# Substitutions in a nanobody directed at a Weiservirinae minor tail protein

The starting design is a 119-residue nanobody (VHH) set against a helix and neighbouring strands of a minor tail protein from Weiservirinae, possibly one domain of it. Nothing here was measured: all structures and effects on binding are computed.

Target sequence: MNVTEADTFGVRYEGVIDPTAPLDDDANWRPYWIAPALSLDEAKVWRDVYAQANEGVPYARNFVVVYAPPVDWQVWVDADPDDEPTS

Starting design: QVQLVESGGGLVQPGGSLRLSCAASGSTSNILVMGWYRQAPGEQRESVASMFPDDIAVYADSVKGRFTISRDNAKNTVALQMNSLKPEDTAVYYCHAARNYYGRVLDYWGQGTQVTVSS

Modelled complex:
Amino acid sequence: MNVTEADTFGVRYEGVIDPTAPLDDDANWRPYWIAPALSLDEAKVWRDVYAQANEGVPYARNFVVVYAPPVDWQVWVDADPDDEPTS
Amino acid sequence: QVQLVESGGGLVQPGGSLRLSCAASGSTSNILVMGWYRQAPGEQRESVASMFPDDIAVYADSVKGRFTISRDNAKNTVALQMNSLKPEDTAVYYCHAARNYYGRVLDYWGQGTQVTVSS
Repeated sequence: MNVTEADTFGVRYEGVIDPTAPLDDDANWRPYWIAPALSLDEAKVWRDVYAQANEGVPYARNFVVVYAPPVDWQVWVDADPDDEPTS
Repeated sequence: QVQLVESGGGLVQPGGSLRLSCAASGSTSNILVMGWYRQAPGEQRESVASMFPDDIAVYADSVKGRFTISRDNAKNTVALQMNSLKPEDTAVYYCHAARNYYGRVLDYWGQGTQVTVSS
């Protein structure tokens, strides 16, 4: 896997859905994202800052740096329903 | 409940300087990060500079060496000193704050202030 400066970086973490439901139930958690970061280095700072801010607080967990390749946008070409090809 | 108010935008010639300021009010005790984003017409909003705890500052490569983010005497205020301005710096500049609320990151945005760099 080849991570480059063109990639988008961010932080993913899990947060509690319902604080009154059991916190040890994995179904009571969902992902959240802090994105985009300026760089991999900024994403690491975001991760560390938010993990530290939530140390010992049971409502957020599993802070990780994440990345994605640049979006490869494709041109959408409209089809006229009356011009649909026949097989 | 965080309100962000920007000031200091305007029209300036290339090579000039501007200083933006942003003041936060409301529930400010858990603000972890304050910074600046910008958006030019037809473009996505992009991060410019961010101030993290312990005065750790991060900058976009395009502004490094020209822009300086700083925290003013009132701890809920950040400023962006913009030197050596170029036409490509023309954008609406938005103050941003990130607050921790029970493990959630809440983002707050100012209304924006226009910076125009033109001859």

Numbering is sequential along each chain, not by an antibody scheme. CDR1 (L32, V33) and CDR2 (F52, P53, V58) lie along the target helix spanning D41 to N54. CDR3 touches that helix and extends to target strand residues Y13, V16, Y32 and I34, while framework S47 meets target L38. Each step modifies the parent, the best design so far.

## Step 1: L to M at position 32, V to I at 33, F to H at 52, N to M at 100

L32, V33 and F52 cover the target helix from E42 to A53, and N100 hydrogen-bonds to target N54. These substitutions are expected to weaken the complex. No reliable pose emerges; polar histidine may suit the largely hydrophobic helix face poorly.

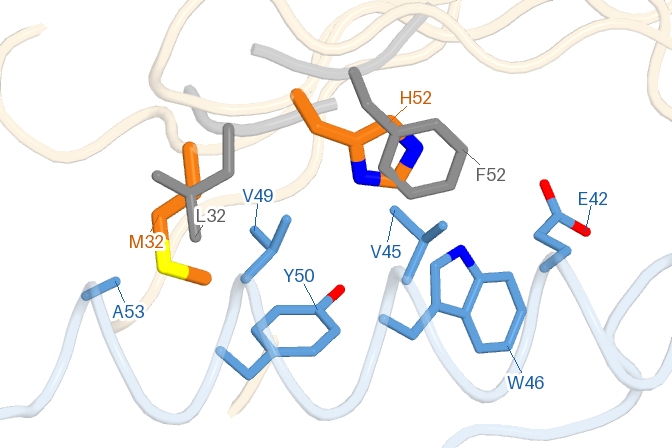
F to H at position 52 and L to M at 32 beside target W46, V49 and Y50, with old side chains gray, new ones orange and target residues blue. Here and below, any dashes link polar atoms that lie close in one sampled model; some don't hold up in repeat predictions, and the text doesn't count them.

## Step 2: F to W at position 52, Y to R at 59, H to M at 96, V to W at 105

F52 rests on the helix and V105 against target Y13, I34 and Y50; binder Y59 and H96 graze target L38 and W46, respectively. With these changes, the predicted hold loosens. The placement is uncertain, and two tryptophans may crowd occupied sites.

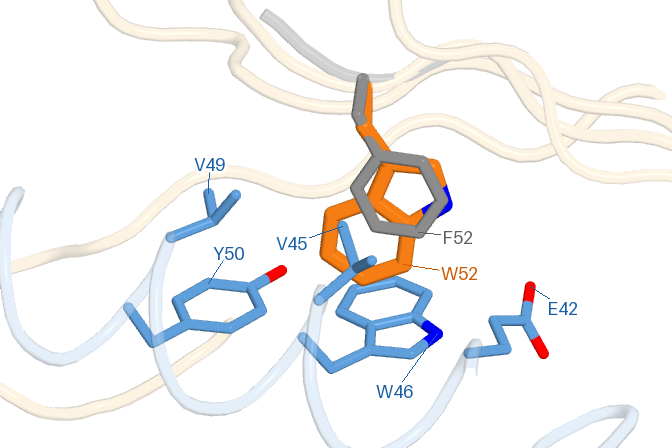
F to W at position 52, overlaid on the parent's pose, near target V45, W46 and V49.

## Step 3: F to L at position 52, N to Q at 100, Y to F at 102, R to K at 104

Besides the F52 and N100 contacts, Y102 leans on target Y59, and R104 hydrogen-bonds to target V16 and Y32. In the model, binding appears diminished, without a dependable pose. Conservative substitutions can still alter shape and reach, which may matter here.

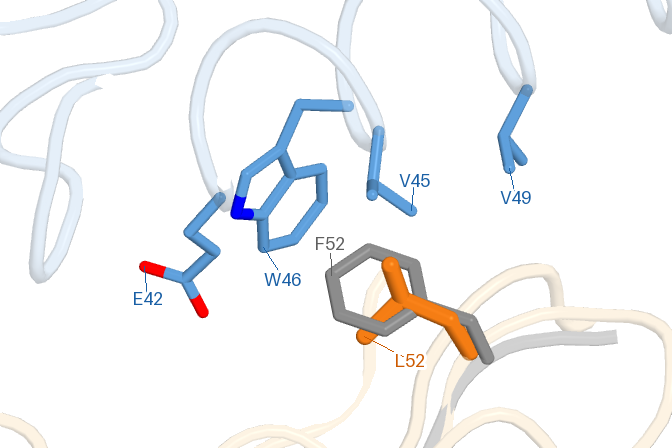
F to L at position 52, overlaid on the parent's pose, near target V45, W46 and V49.

## Step 4: V to D at position 33, F to N at 52, G to F at 103, V to Y at 105

V33 and F52 share target W46, V105 meets target Y13, I34 and Y50, and G103 skims target Y13, N54, Y59 and A60. This set lowers predicted affinity. The pose is unresolved; burying polar groups against W46 is plausibly costly.

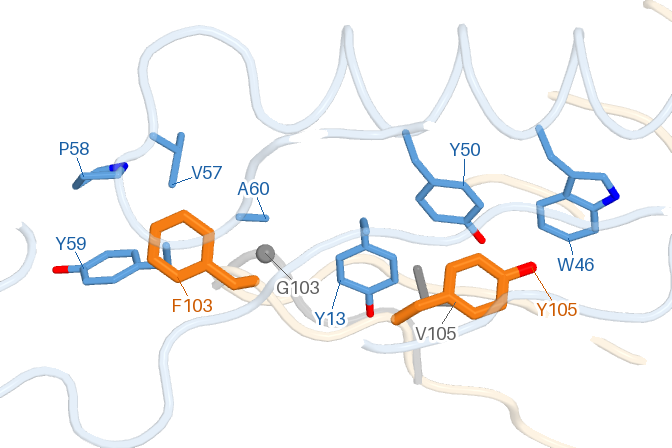
G to F at position 103 and V to Y at 105, overlaid on the parent's pose, near target Y13, Y50 and Y59.

## Step 5: V to F at position 58, R to Y at 104

V58 touches only target E42, while R104 bonds to the target's V16 backbone and Y32. Predicted affinity is greatly improved, and this variant becomes the parent. F58 spreads across target D41, E42 and V45, whereas Y104 only brushes V16 and Y32. The added ring surface probably outweighs the lost hydrogen bonds, although neither substitution is tested alone.

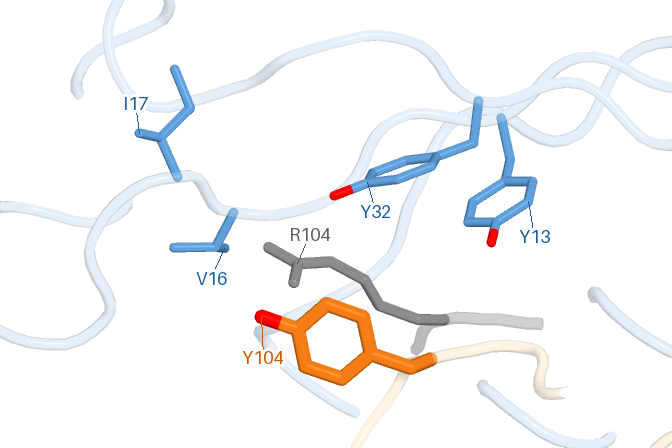
R to Y at position 104 beside target V16 and Y32.

## Step 6: L to Q at position 32, S to L at 50, R to G at 99, G to Y at 103

L32 covers target V49, Y50 and A53, and S50 hydrogen-bonds to target E42; R99 and G103 make glancing contacts. The complex is expected to weaken sharply, and no credible pose results. Leucine cannot donate the side-chain bond to E42, and glutamine may match the hydrophobic patch poorly.

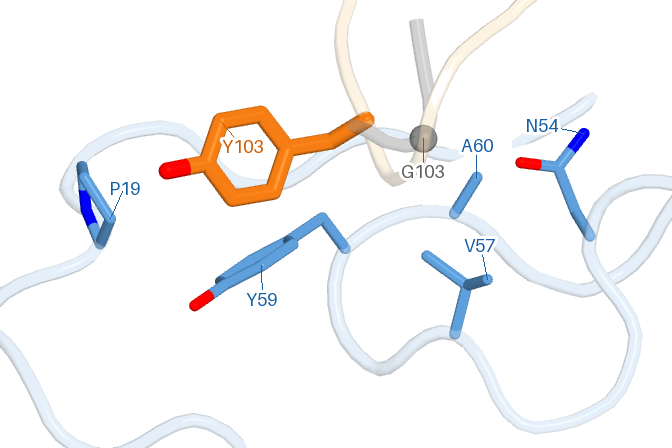
G to Y at position 103, overlaid on the parent's pose, near target N54, Y59 and A60.

## Step 7: L to K at position 32, F to Y at 52, A to Y at 98, V to W at 105

L32, F52 and V105 provide hydrophobic packing, and A98 sits against target W46. The modelled hold loosens greatly. Without a trustworthy pose, added charge and crowding around W46 remain only possible causes.

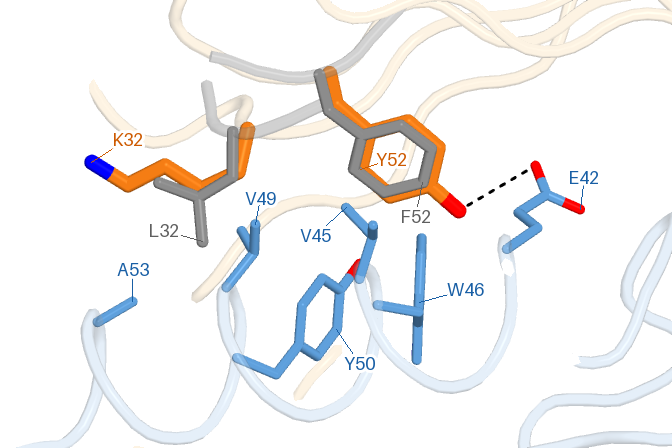
F to Y at position 52 and L to K at 32 near target W46, V49 and Y50.

## Step 8: G to P at position 103, D to E at 107

G103 lightly touches target Y13, N54 and A60; D107 has no persistent contact. Computed binding appears diminished. P103 meets target Y32 and bonds through its backbone to target Y13, and binder L32, I56 and Y102 gain contacts. E107 remains unengaged. V105 loses target Y13, but the contacts do not clearly explain the decline.

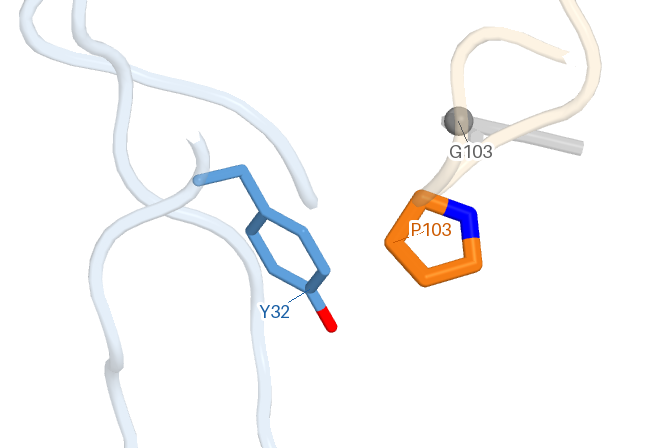
G to P at position 103 beside target Y32, with the parent overlaid on the new pose.

## Step 9: P to G at position 53, N to R at 100, G to F at 103, V to I at 105

P53 rests on target V49, N100 bonds to target N54, G103 is barely engaged, and V105 meets target Y13, I34 and Y50. The combination lowers predicted affinity. R100 and F103 add packing and hydrogen bonds, and I105 trades Y13 for target W46, but G53 leaves V49. Losing proline's packing and rigidity may offset the gains.

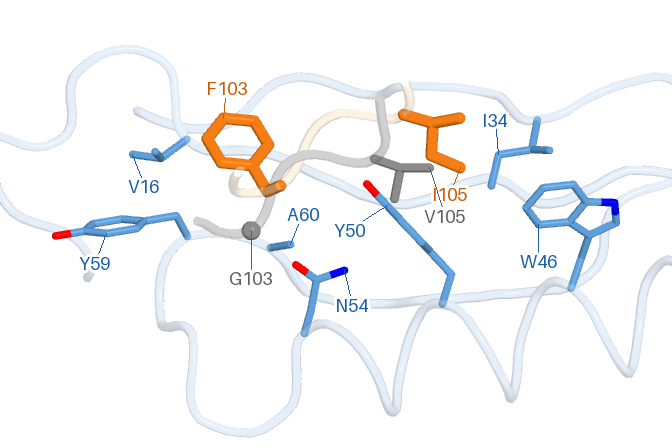
G to F at position 103 and V to I at 105 among target I34, W46, Y50 and Y59.

## Step 10: N to P at position 100, G to P at 103

N100 bonds to target N54, which G103 grazes. Predicted affinity is reduced. P100 gives up that bond to lie on target Y50 and A53; P103 contacts target G15 and Y32 and bonds to target Y13. Two prolines may constrain this version of CDR3 unfavorably.

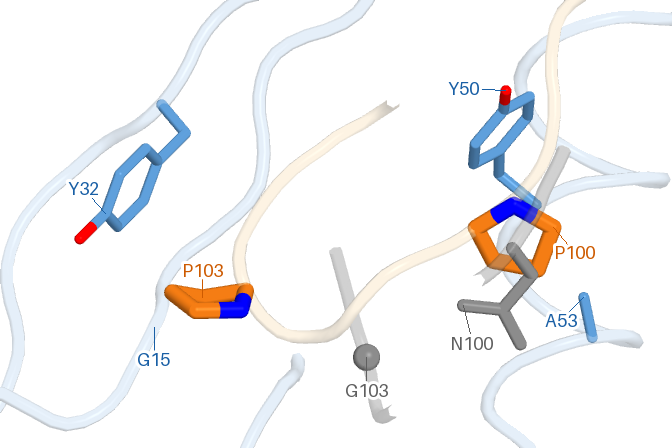
N to P at position 100 and G to P at 103 near target G15, Y32, Y50 and A53, with the parent overlaid on the new pose.

## Step 11: N to P at position 100, Y to S at 102, V to L at 105, D to E at 107

N100 and V105 retain their contacts, Y102 skims target V57 and Y59, and D107 is free. This set is expected to strengthen the complex, and becomes the parent. L105 fits against target I34, W46 and Y50, and the backbones of L105 and Y104 bond to that Y50. P100 touches target A53, while S102 and E107 add no contacts. Leucine may fill the hydrophobic site better, though I105 made similar contacts in step 9 without a net gain.

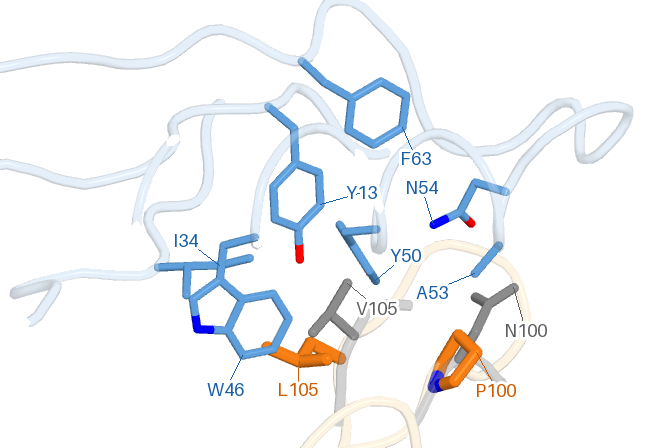
V to L at position 105 and N to P at 100 near target I34, W46, Y50 and A53.

## Step 12: F to Q at position 52, F to H at 58, Y to N at 59, P to I at 100

F52 and F58 together cover target D41, E42, V45 and W46; binder Y59 grazes target L38, and P100 meets target A53. The predicted hold loosens markedly, leaving no reliable pose. Making both phenylalanine sites polar probably sacrifices hydrophobic burial.

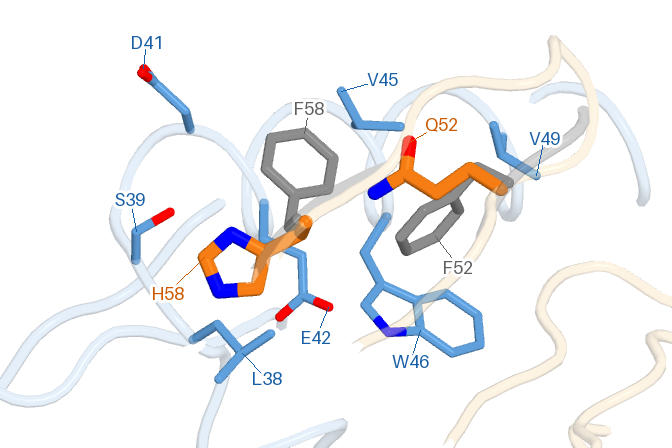
F to Q at position 52 and F to H at 58, overlaid on the parent's pose, near target E42, V45 and W46.

## Step 13: L to F at position 32, V to F at 33, F to W at 58, P to N at 100

All four parent residues lie on the target helix, between D41 and A53. Modelled binding appears greatly diminished, and the placement is uncertain. Three enlarged side chains may prevent close approach to the helix.

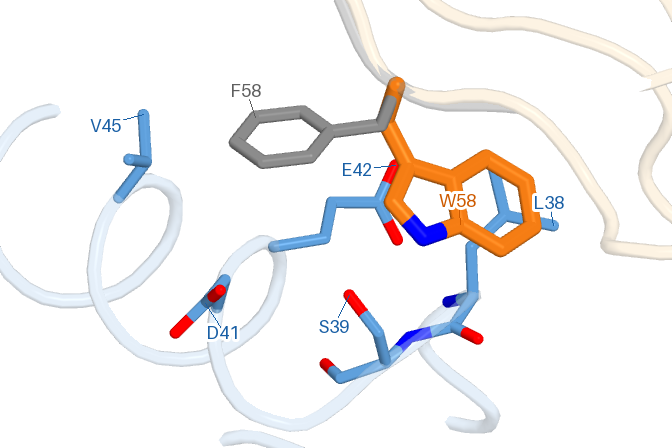
F to W at position 58, overlaid on the parent's pose, near target D41, E42 and V45.

## Step 14: V to L at position 33, S to N at 50, F to Y at 52, I to V at 56

V33 and F52 contact target W46, S50 bonds to target E42, and I56 brushes target V45. These substitutions lower predicted affinity. L33, N50 and Y52 preserve their contacts, Y52 adds a bond to E42, and V56 disengages. The contacts offer no clear explanation, though burying a hydroxyl may cost more than its bond returns.

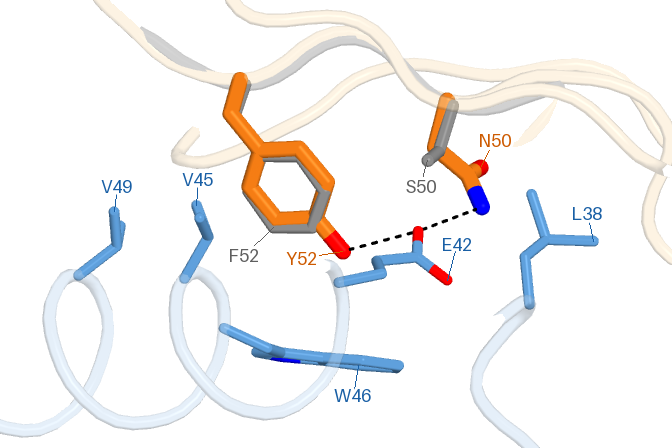
F to Y at position 52 and S to N at 50 near target E42, V45 and W46.

## Step 15: L to A at position 32, Y to Q at 104

L32 spans target V49, Y50 and A53, and the Y104 backbone bonds to target Y50. Predicted affinity is reduced. Q104 keeps that bond and meets target Y32, but A32 scarcely reaches V49. Lost helix coverage is the likely cost, despite new contacts from binder F52, P100 and L105.

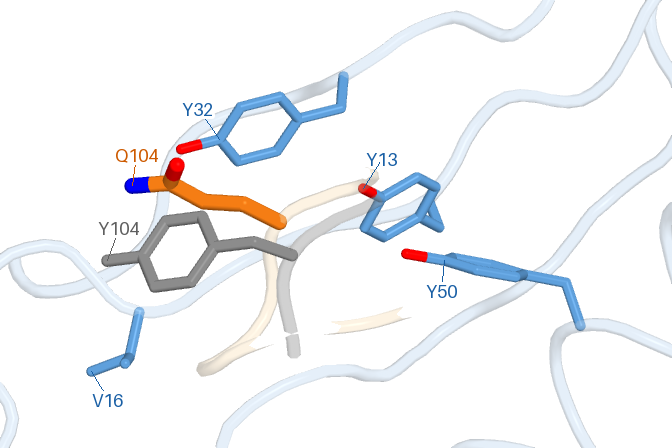
Y to Q at position 104 near target Y32 and Y50.

## Step 16: S to N at position 50, D to G at 54, Y to S at 101, G to P at 103

S50 bonds to target E42 and the G103 backbone to target Y50; D54 and Y101 lack steady contacts. The complex is expected to strengthen, and this variant becomes the parent. N50 keeps the E42 bond, while G54 and S101 stay unengaged. P103 bonds to target Y13 and lies on target G15 and Y59; S102 gains a bond to target N54 as P100 eases off target A53. Given steps 8 and 10, proline at 103 may suit only this altered loop, or its companions may supply the gain.

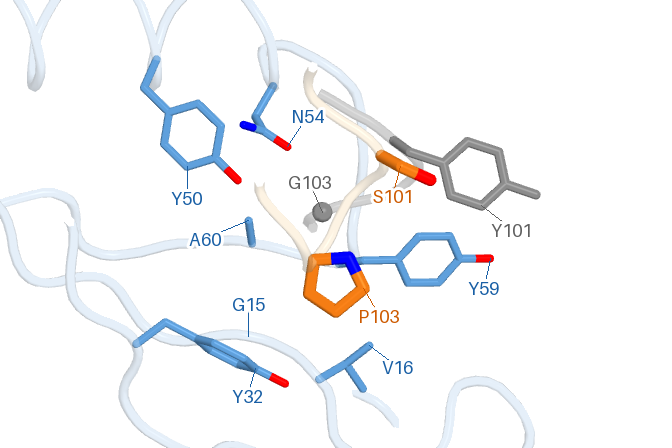
G to P at position 103 and Y to S at 101 near target G15, N54 and Y59.

## Step 17: F to W at position 52, P to A at 100, S to A at 102, L to R at 105

F52 and L105 flank target W46, P100 grazes the helix, and S102 bonds to target N54. The computed hold loosens greatly, with no dependable pose. Arginine likely fits the hydrophobic site at 105 poorly, and alanine cannot replace serine's hydroxyl.

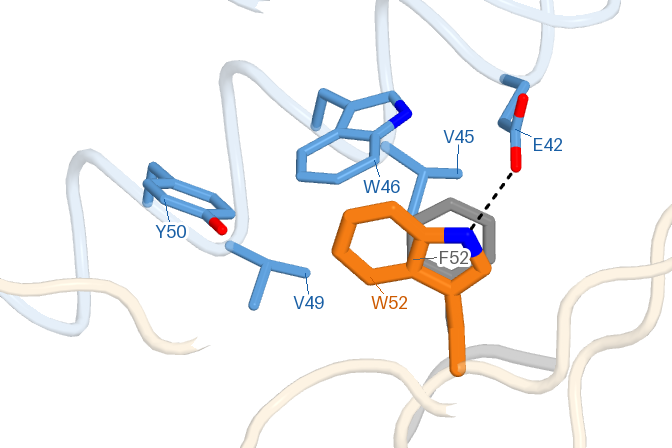
F to W at position 52 near target V45, W46 and V49.

## Step 18: V to G at position 33, N to S at 50, R to D at 99, S to Y at 102

V33 touches target W46, N50 and S102 bond to target E42 and N54 respectively, and R99 is free. Predicted binding appears greatly diminished. S50 keeps its bond and D99 makes no contact, but G33 abandons W46. Y102 reaches target G15, V16 and Y59, while P103 loses target Y13 and G15, and L32 loses target Y50. Uncovering W46 and shifting CDR3 probably both contribute.

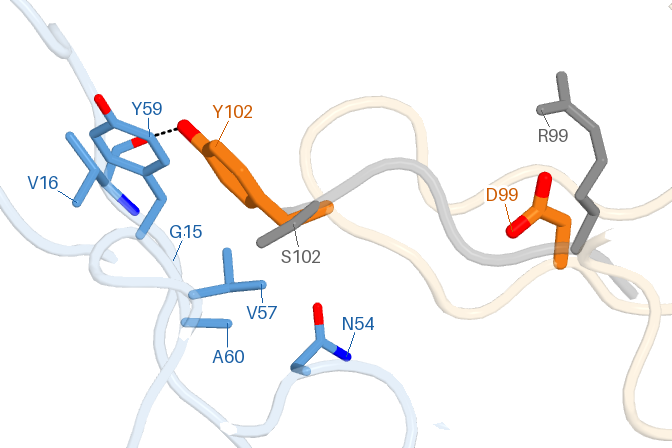
S to Y at position 102 and R to D at 99 near target G15, V16 and Y59.

## What the predictions favor

The best design comes from step 16 and carries the substitutions of steps 5, 11 and 16. Its modelled interface is confident, and it is predicted to bind far better than the start.

Final design: QVQLVESGGGLVQPGGSLRLSCAASGSTSNILVMGWYRQAPGEQRESVANMFPGDIAFYADSVKGRFTISRDNAKNTVALQMNSLKPEDTAVYYCHAARPSSPYLLEYWGQGTQVTVSS

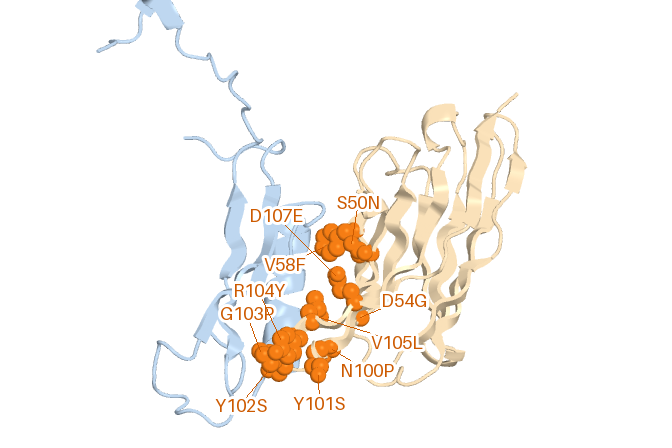
The final complex, with the target pale blue, the binder pale orange and side chains that differ from the start as orange spheres.

The predictions favor closely fitted hydrophobic side chains along the target helix: binder F58 on D41, E42 and V45; F52 on E42, V45 and W46; V33 on W46; P53 on V49; and L32 on V49, Y50 and A53. Binder L105 suits the site formed by target I34, W46 and Y50.

Small polar side chains at binder positions 50 and 102 supply hydrogen bonds to target E42 and N54. The backbone at 103 and 104 engages target Y13 and Y50, with Y104 lying on target Y32. Prolines at 100 and 103 appear acceptable only in a compatible loop.

The predictions discourage charge, polarity or extra bulk at the hydrophobic positions, and trimming 32, 33 or 53. Every variant replacing L32, V33 or F52 fares worse, although none isolates a single substitution. Additional contacts alone do not ensure better predicted binding.